Side-chain substitutions in a nanobody modelled against a Thoeris anti-defense 2-like protein

A lysine on a strand of the target, a Thoeris anti-defense 2-like domain-containing protein from an unclassified Campylobacter, meets the starting nanobody through both its charged side chain and its backbone. The site extends from this strand to nearby loops and a helical face. All structures here, and all gains, losses and neutral effects, are computed rather than measured.

Target sequence: MKIYEVLNQNKRGMGYFRSSWNIHAFIQMSYTSGIYTLYEVRDTELFKSPFEFSQEDIDASDWQVDNLCALESKLLSIQEANKNKAS

Starting nanobody: QVQLVESGGGVVQAGGSLRLSCAASGSISNIDFMAWYRQAPGNVRRLVAAIFVGDGIINYEDSVRGRFTISRDNAENTVSLQMNSLKPEDTAIYYCNVRISPEGSNKILVSWGQGTQVTVSS

Structure prediction before any mutation:
Amino acid sequence: MKIYEVLNQNKRGMGYFRSSWNIHAFIQMSYTSGIYTLYEVRDTELFKSPFEFSQEDIDASDWQVDNLCALESKLLSIQEANKNKAS
Amino acid sequence: QVQLVESGGGVVQAGGSLRLSCAASGSISNIDFMAWYRQAPGNVRRLVAAIFVGDGIINYEDSVRGRFTISRDNAENTVSLQMNSLKPEDTAIYYCNVRISPEGSNKILVSWGQGTQVTVSS
């Protein structure tokens, strides 16, 4: 889907991601500020940062949506796997 | 920096109820996510219920929806899991989990409780 298509389904408790991110990241909009936050795993650590759509993101057709709890669990699983690999 | 103390586990008959509690202490001013996970023998740890503190959004694993209720108290330092209509398949170690987003950092810190055993007998 294009980003506009997934955002038109705007529901509370949802996060958005691109398939090319290989479940290493997702974005969430704050309903109080309207700002998007990127949550990502980099190596063995979790990070959050402000997110703004690039032209590549707007042009992409690999946008997907899932439940925030599922996305959080996926990031945690990747972090744990990376920690085991780093040892 | 954050200490989590879990309580409320035990042995209960099928159809019964238990209430788990998790008290957070230490550097707790920037908690933005509170959750319960569980791990049954031979399985990976899986999310049961979560609260996203900023938006107040609550979500549940499908197998517990309608039976379990996650809540936090007015002090925002305790997260609880009310478990009703318990089934033998709910038998697991239950873990409290919090995420902290420290001010001035984009790094997320993850903290886990020690786990509390819940055993549901038929």

Numbering is sequential along each chain and follows no antibody scheme. Binder CDR3 lies along target E45 to K48, CDR2 reaches target R12, G13 and N67 to E72, and CDR1 touches target K48 and E72. The framework covers target C69 and L76. All substitutions are in the binder, and each mutant is built from and compared with the current lead, initially the starting nanobody.

The first mutant is F33→D + I57→V + I108→A. Binder F33 rests against target E72 and I57 against target G13, while I108 contacts target Y39, L46, F47 and K48 and pairs with the L46 backbone. The prediction is a probable loss in affinity, and the mutant is dropped. No reliable binding geometry emerges. Aspartate may repel target E72, and alanine may leave the strand poorly covered.

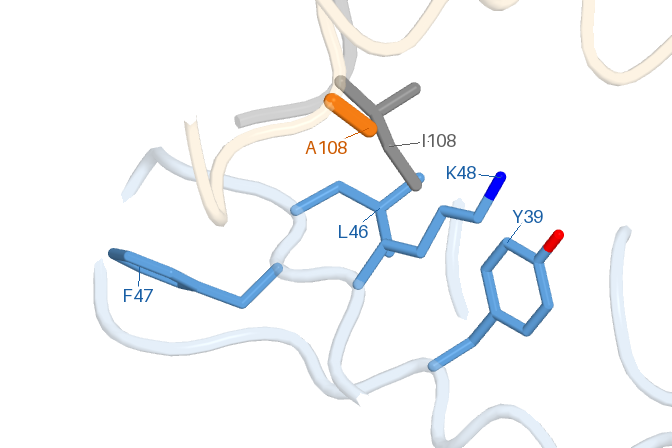
Binder I108→A beside target Y39, L46, F47 and K48, with the old side chain gray, the new one orange and target residues blue. Each close-up shows one of several predicted models, with close polar atoms joined by dashes; some don't hold up in repeat predictions, and the text doesn't count them.

In D55→Q + N59→S, the original D55 hydrogen-bonds through its backbone to target R12, and N59 bonds to target N67 and touches C69. Modelled association seems to deteriorate sharply, so the lead stays. The complex is too uncertain to assign contacts. Glutamine removes a negative charge near the target arginine, and serine may fall short of target N67.

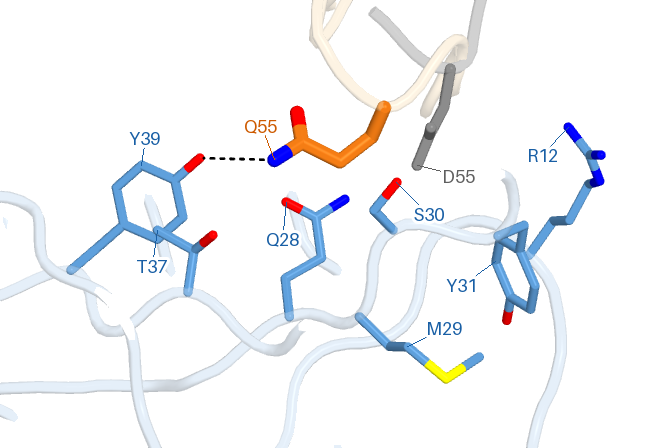
Binder D55→Q near target R12, Q28, S30 and Y31.

D32→T + F33→Y alters CDR1, where D32 forms a salt bridge with target K48 and F33 lies against target E72. The predicted hold loosens, and neither change is kept. There is no dependable pose, but threonine cannot supply the charge that pairs with the lysine.

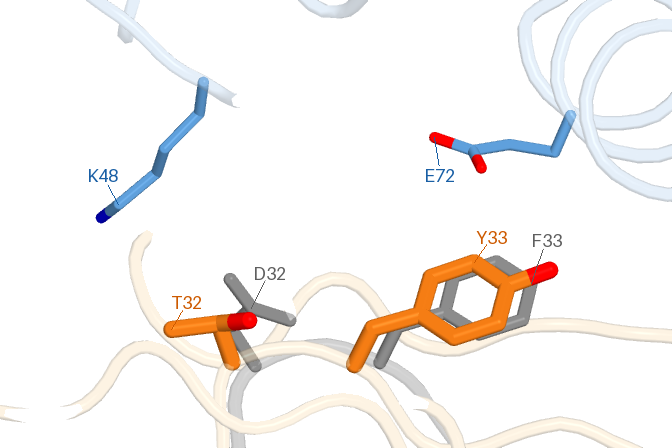
Binder D32→T + F33→Y with target K48 and E72.

F33→Y + N106→V combines the same change beside target E72 with one at N106, which touches target F47 and pairs backbone to backbone with K48. The calculation indicates probably no real difference in affinity, and the lead stands. Both new residues keep these contacts, although binder N59 loses its bond to target N67. Tyrosine is tolerated here, which casts suspicion on D32→T in the previous mutant.

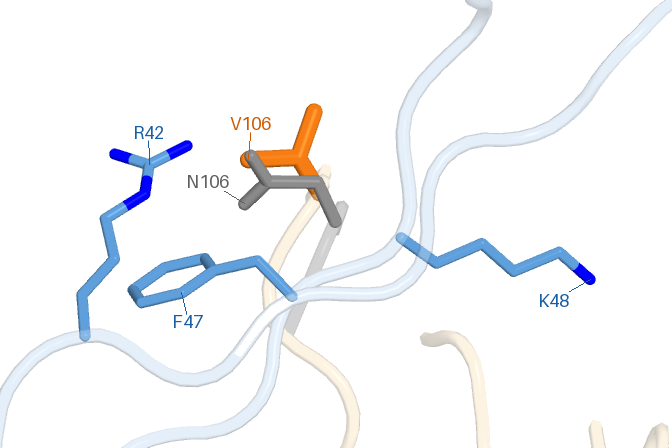
Binder N106→V beside target R42, F47 and K48.

I57→W + N106→L + K107→W replaces the residues against target G13 and K48, together with K107, which lies on target E45 and F47 and forms a salt bridge with E45. Computed association seems to deteriorate greatly, and the mutant is discarded. Its placement is unresolved. The lost ion pair and crowding by the tryptophans are both plausible causes.

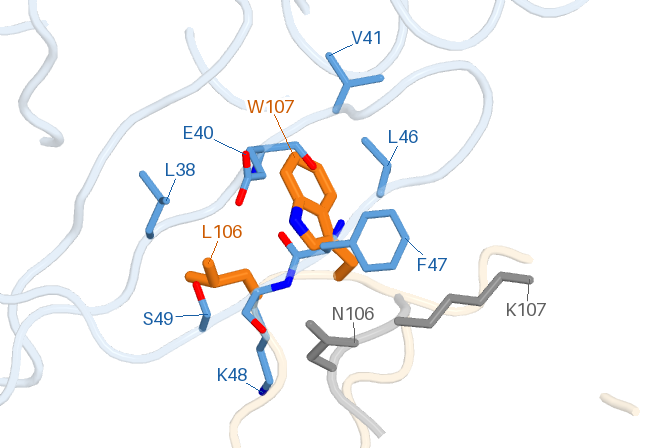
Binder N106→L + K107→W, overlaid on the lead's pose, near target L46, F47, K48 and S49.

N59→V + R99→L exchanges polar residues for aliphatic ones. N59 bonds to target N67, while R99 touches target Y39 and forms a salt bridge with E72. The modelled hold is essentially unchanged, and the lead is retained. V59 keeps contact with target C69, L99 meets target L76, and framework R45 gains a salt bridge with target E80. These contacts may offset the lost polar bonds.

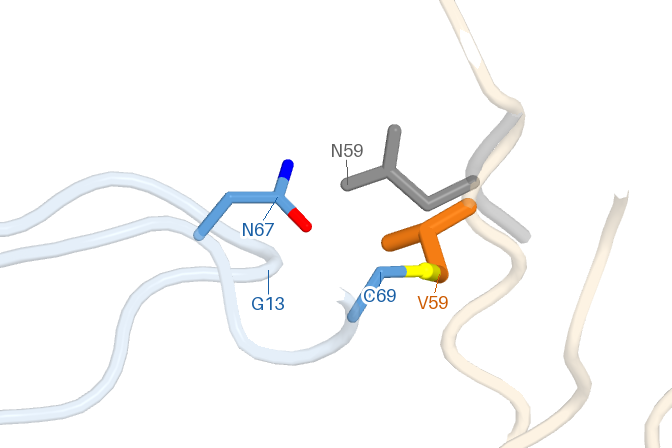
Binder N59→V with target G13, N67 and C69.

D55→Q + S101→R changes the residue bonded to target R12 and the serine that touches and hydrogen-bonds to target K48. The estimate is a probable large loss in affinity, so both are dropped. No credible complex results. Arginine would bring a positive charge close to the target lysine, although D55→Q is also shared with an earlier large loss.

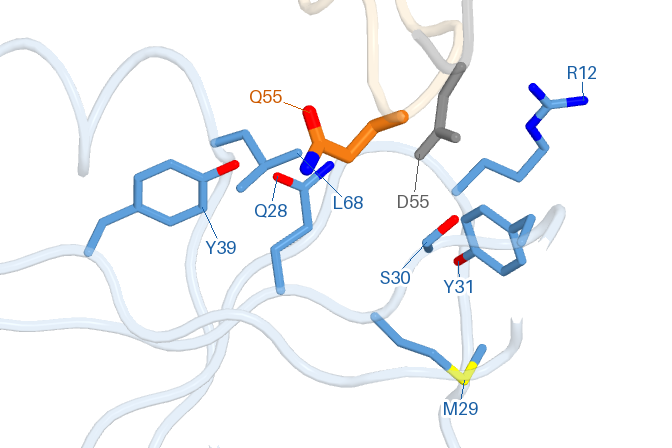
Binder D55→Q, overlaid on the lead's pose, near target R12, Q28, S30 and Y31.

I57→L + S101→Q revisits the contacts with target G13 and K48. Predicted association seems to hold, and the lead does not change. L57 only grazes the area around target R12, G13 and Y31, while Q101 lies against target K48 and bonds to its backbone. Nearby contacts shift in both directions, consistent with little net effect. A longer, uncharged side chain appears acceptable at 101.

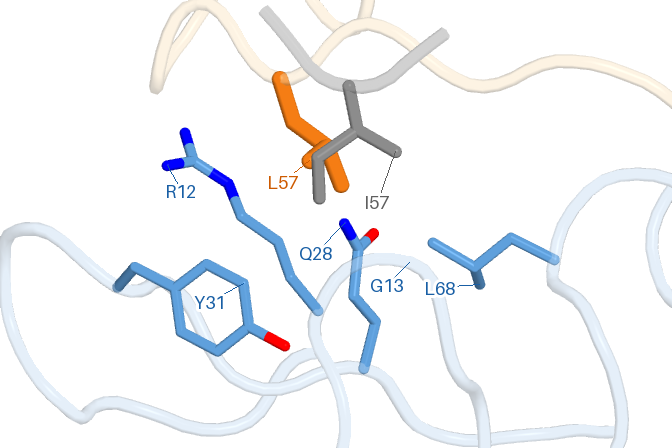
Binder I57→L among target R12, G13, Q28, Y31 and L68.

In D55→R + I108→V, the outgoing residues bond to target R12 and cover the patch around target Y39 and L46, respectively. The computed hold loosens markedly, and the mutant is set aside. Its pose is uncertain. Arginine may repel target R12, and valine, like alanine before it, may underfill the patch.

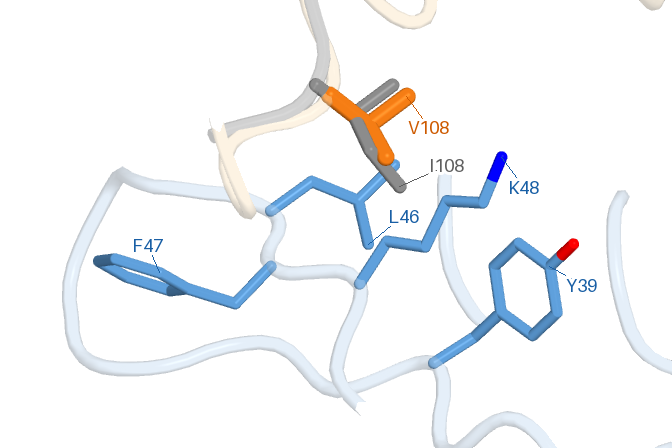
Binder I108→V against target Y39, L46, F47 and K48.

F52→Y + K107→R + I108→L makes conservative changes at the phenylalanine against target L68 and E72, the lysine paired with target E45, and the isoleucine on the strand. The prediction is a probable large gain in affinity, and this mutant becomes the current lead. Y52 adds a hydrogen bond to target E72 and touches Q28, while R107 and L108 preserve their predecessors' contacts. Binder R45 reaches target L76 and the Y60 backbone bonds to target N67, but S101 loses its bond to target K48. The tyrosine hydroxyl suits a carboxylate partner and may contribute, though no substitution is tested alone.

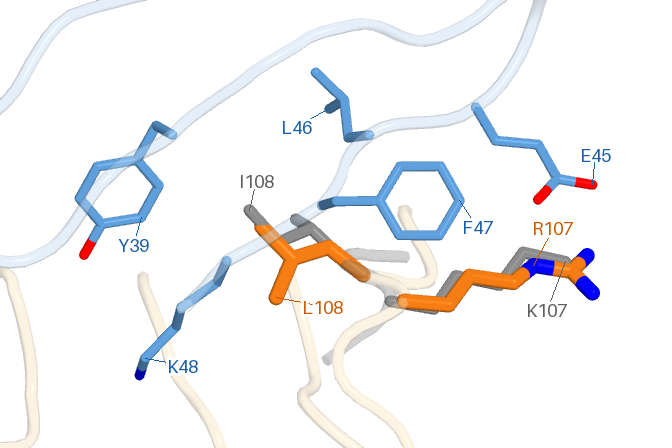
Binder K107→R + I108→L along target Y39 and E45 to K48.

P102→E + N106→T changes a proline with no persistent target contact and the asparagine paired with the target K48 backbone. Modelled association seems to improve, and both substitutions are carried forward. T106 keeps the pairing and adds contact with target S49, while E102 makes no lasting contact. Elsewhere, binder V110 meets target L46 and L108 leaves target F47. Threonine favors extended backbones and may steady the pairing, but the contacts alone do not explain the gain.

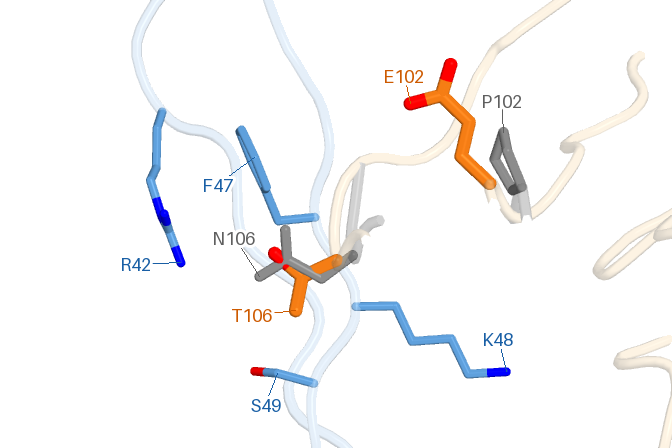
Binder P102→E + N106→T, with target R42, F47, K48 and S49.

D55→F + R107→F replaces the aspartate, now hydrogen-bonded to target S30, and the arginine paired with target E45. The predicted hold loosens greatly, so the current lead stays. F55 still touches target S30, and F107 still lies on target E45 and F47, but the hydrogen bond and salt bridge are gone. Aromatic contact appears to be a poor replacement for at least one of them.

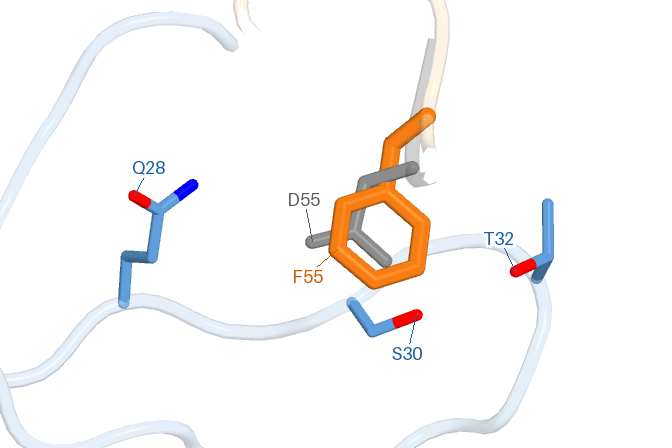
Binder D55→F near target Q28, S30 and T32.

In N59→M + L108→F, the original N59 touches target G13 and bonds to N67, and L108 contacts target Y39, L46 and K48. The calculation points to a probable loss in affinity, and neither is adopted. M59 moves to target L68 and C69, and F108 adds target F47 while keeping the backbone pairing. Binder R45 loses contact with target L76, and Y52 with target Y39. Since V59 was tolerated earlier without the N67 bond, added bulk may be the better explanation.

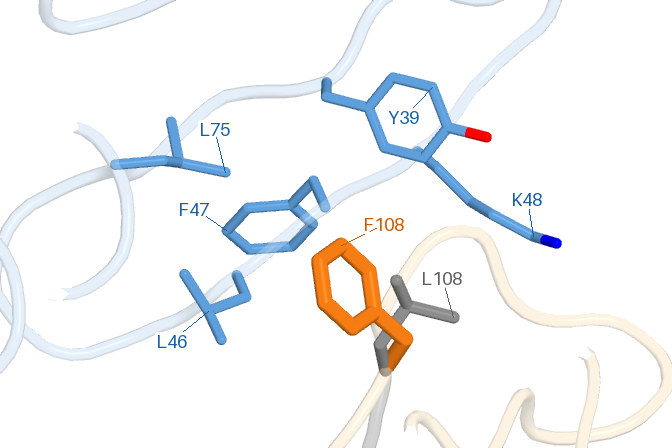
Binder L108→F among target Y39, L46, F47, K48 and L75.

R99→M + R107→Y removes the arginines that form salt bridges with target E72 and E45, respectively. Computed association seems to deteriorate severely, and the mutant is dropped. No trustworthy pose is obtained. Leucine was tolerated at 99 in an earlier background, so the charge at 107 is the likelier loss.

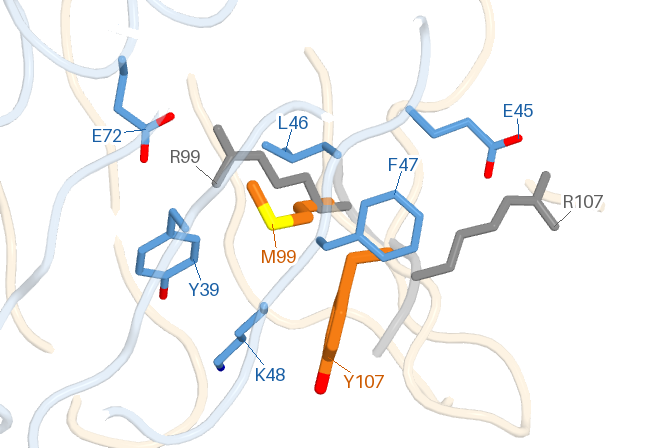
Binder R99→M + R107→Y, overlaid on the lead's pose, with target Y39, E45, F47 and E72.

Y52→F + R107→I changes the tyrosine that touches target Y39 and L68 and bonds to E72, along with the arginine paired with target E45. The modelled hold loosens substantially, leaving the current lead in place. Contacts cannot be assigned. Neither replacement can bond to a glutamate through its side chain, and their effects cannot be separated.

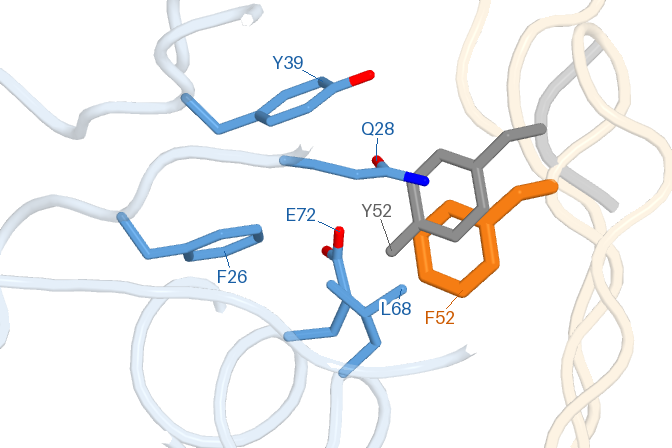
Binder Y52→F among target F26, Q28, Y39, L68 and E72.

I57→L + V110→R replaces residues that now touch target Y31 and L46, respectively. The estimate is a probable gain in affinity, and the mutant becomes the current lead. L57 settles against target R12 and G13, while R110 lies on target L76 and hydrogen-bonds to Q79. Binder N59 gains a bond to the target G13 backbone and D62 to target N67, although D55 leaves target S30. Arginine's long stem and polar tip suit this stretch of helix. I57→L appeared in a neutral mutant earlier, which suggests, without proving, that R110 contributes more.

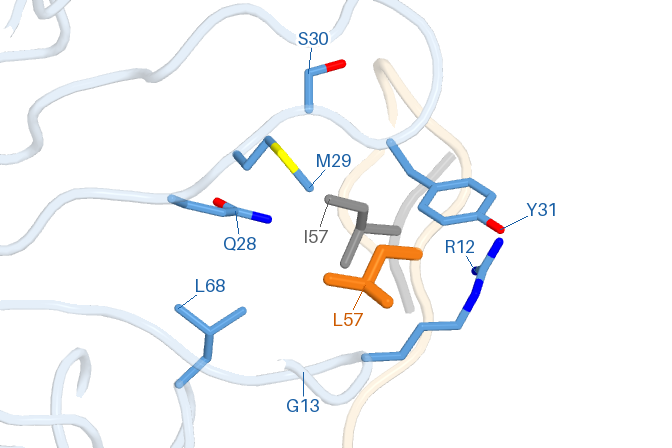
Binder I57→L beside target R12, G13, Q28, Y31 and L68.

This is the best design overall, with a confidently modelled interface and predicted binding far better than the start. It carries F52→Y + I57→L + P102→E + N106→T + K107→R + I108→L + V110→R.

Final nanobody: QVQLVESGGGVVQAGGSLRLSCAASGSISNIDFMAWYRQAPGNVRRLVAAIYVGDGLINYEDSVRGRFTISRDNAENTVSLQMNSLKPEDTAIYYCNVRISEEGSTRLLRSWGQGTQVTVSS

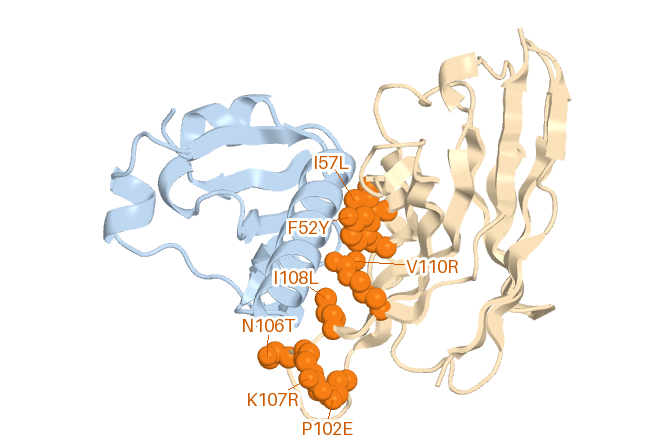
The whole final complex, with the target pale blue, the binder pale orange and side chains that differ from the start as orange spheres.

The predictions favor a CDR3 that pairs with the target backbone at L46 and K48, with threonine at binder 106, a positive side chain at 107 for target E45, and leucine at 108 over target Y39 and L46. They favor aspartate at 32 for target K48 and, around target E72, an aromatic ring at 33 and tyrosine at 52. Arginine at 99 also pairs with E72 but appears replaceable. Leucine at 57 and asparagine at 59 suit target R12, G13 and N67, while arginine at 110 joins framework Y37, R45 and W112 over target L76 and reaches Q79.

The predictions disfavor mutants that remove the charge at 107, shrink 108 or enlarge it to phenylalanine, or place like charges together. Every mutant replacing D55 also scores far worse, although that residue has no steady contact in the final model. Because all substitutions are tested in combination, these preferences for individual positions remain inferences.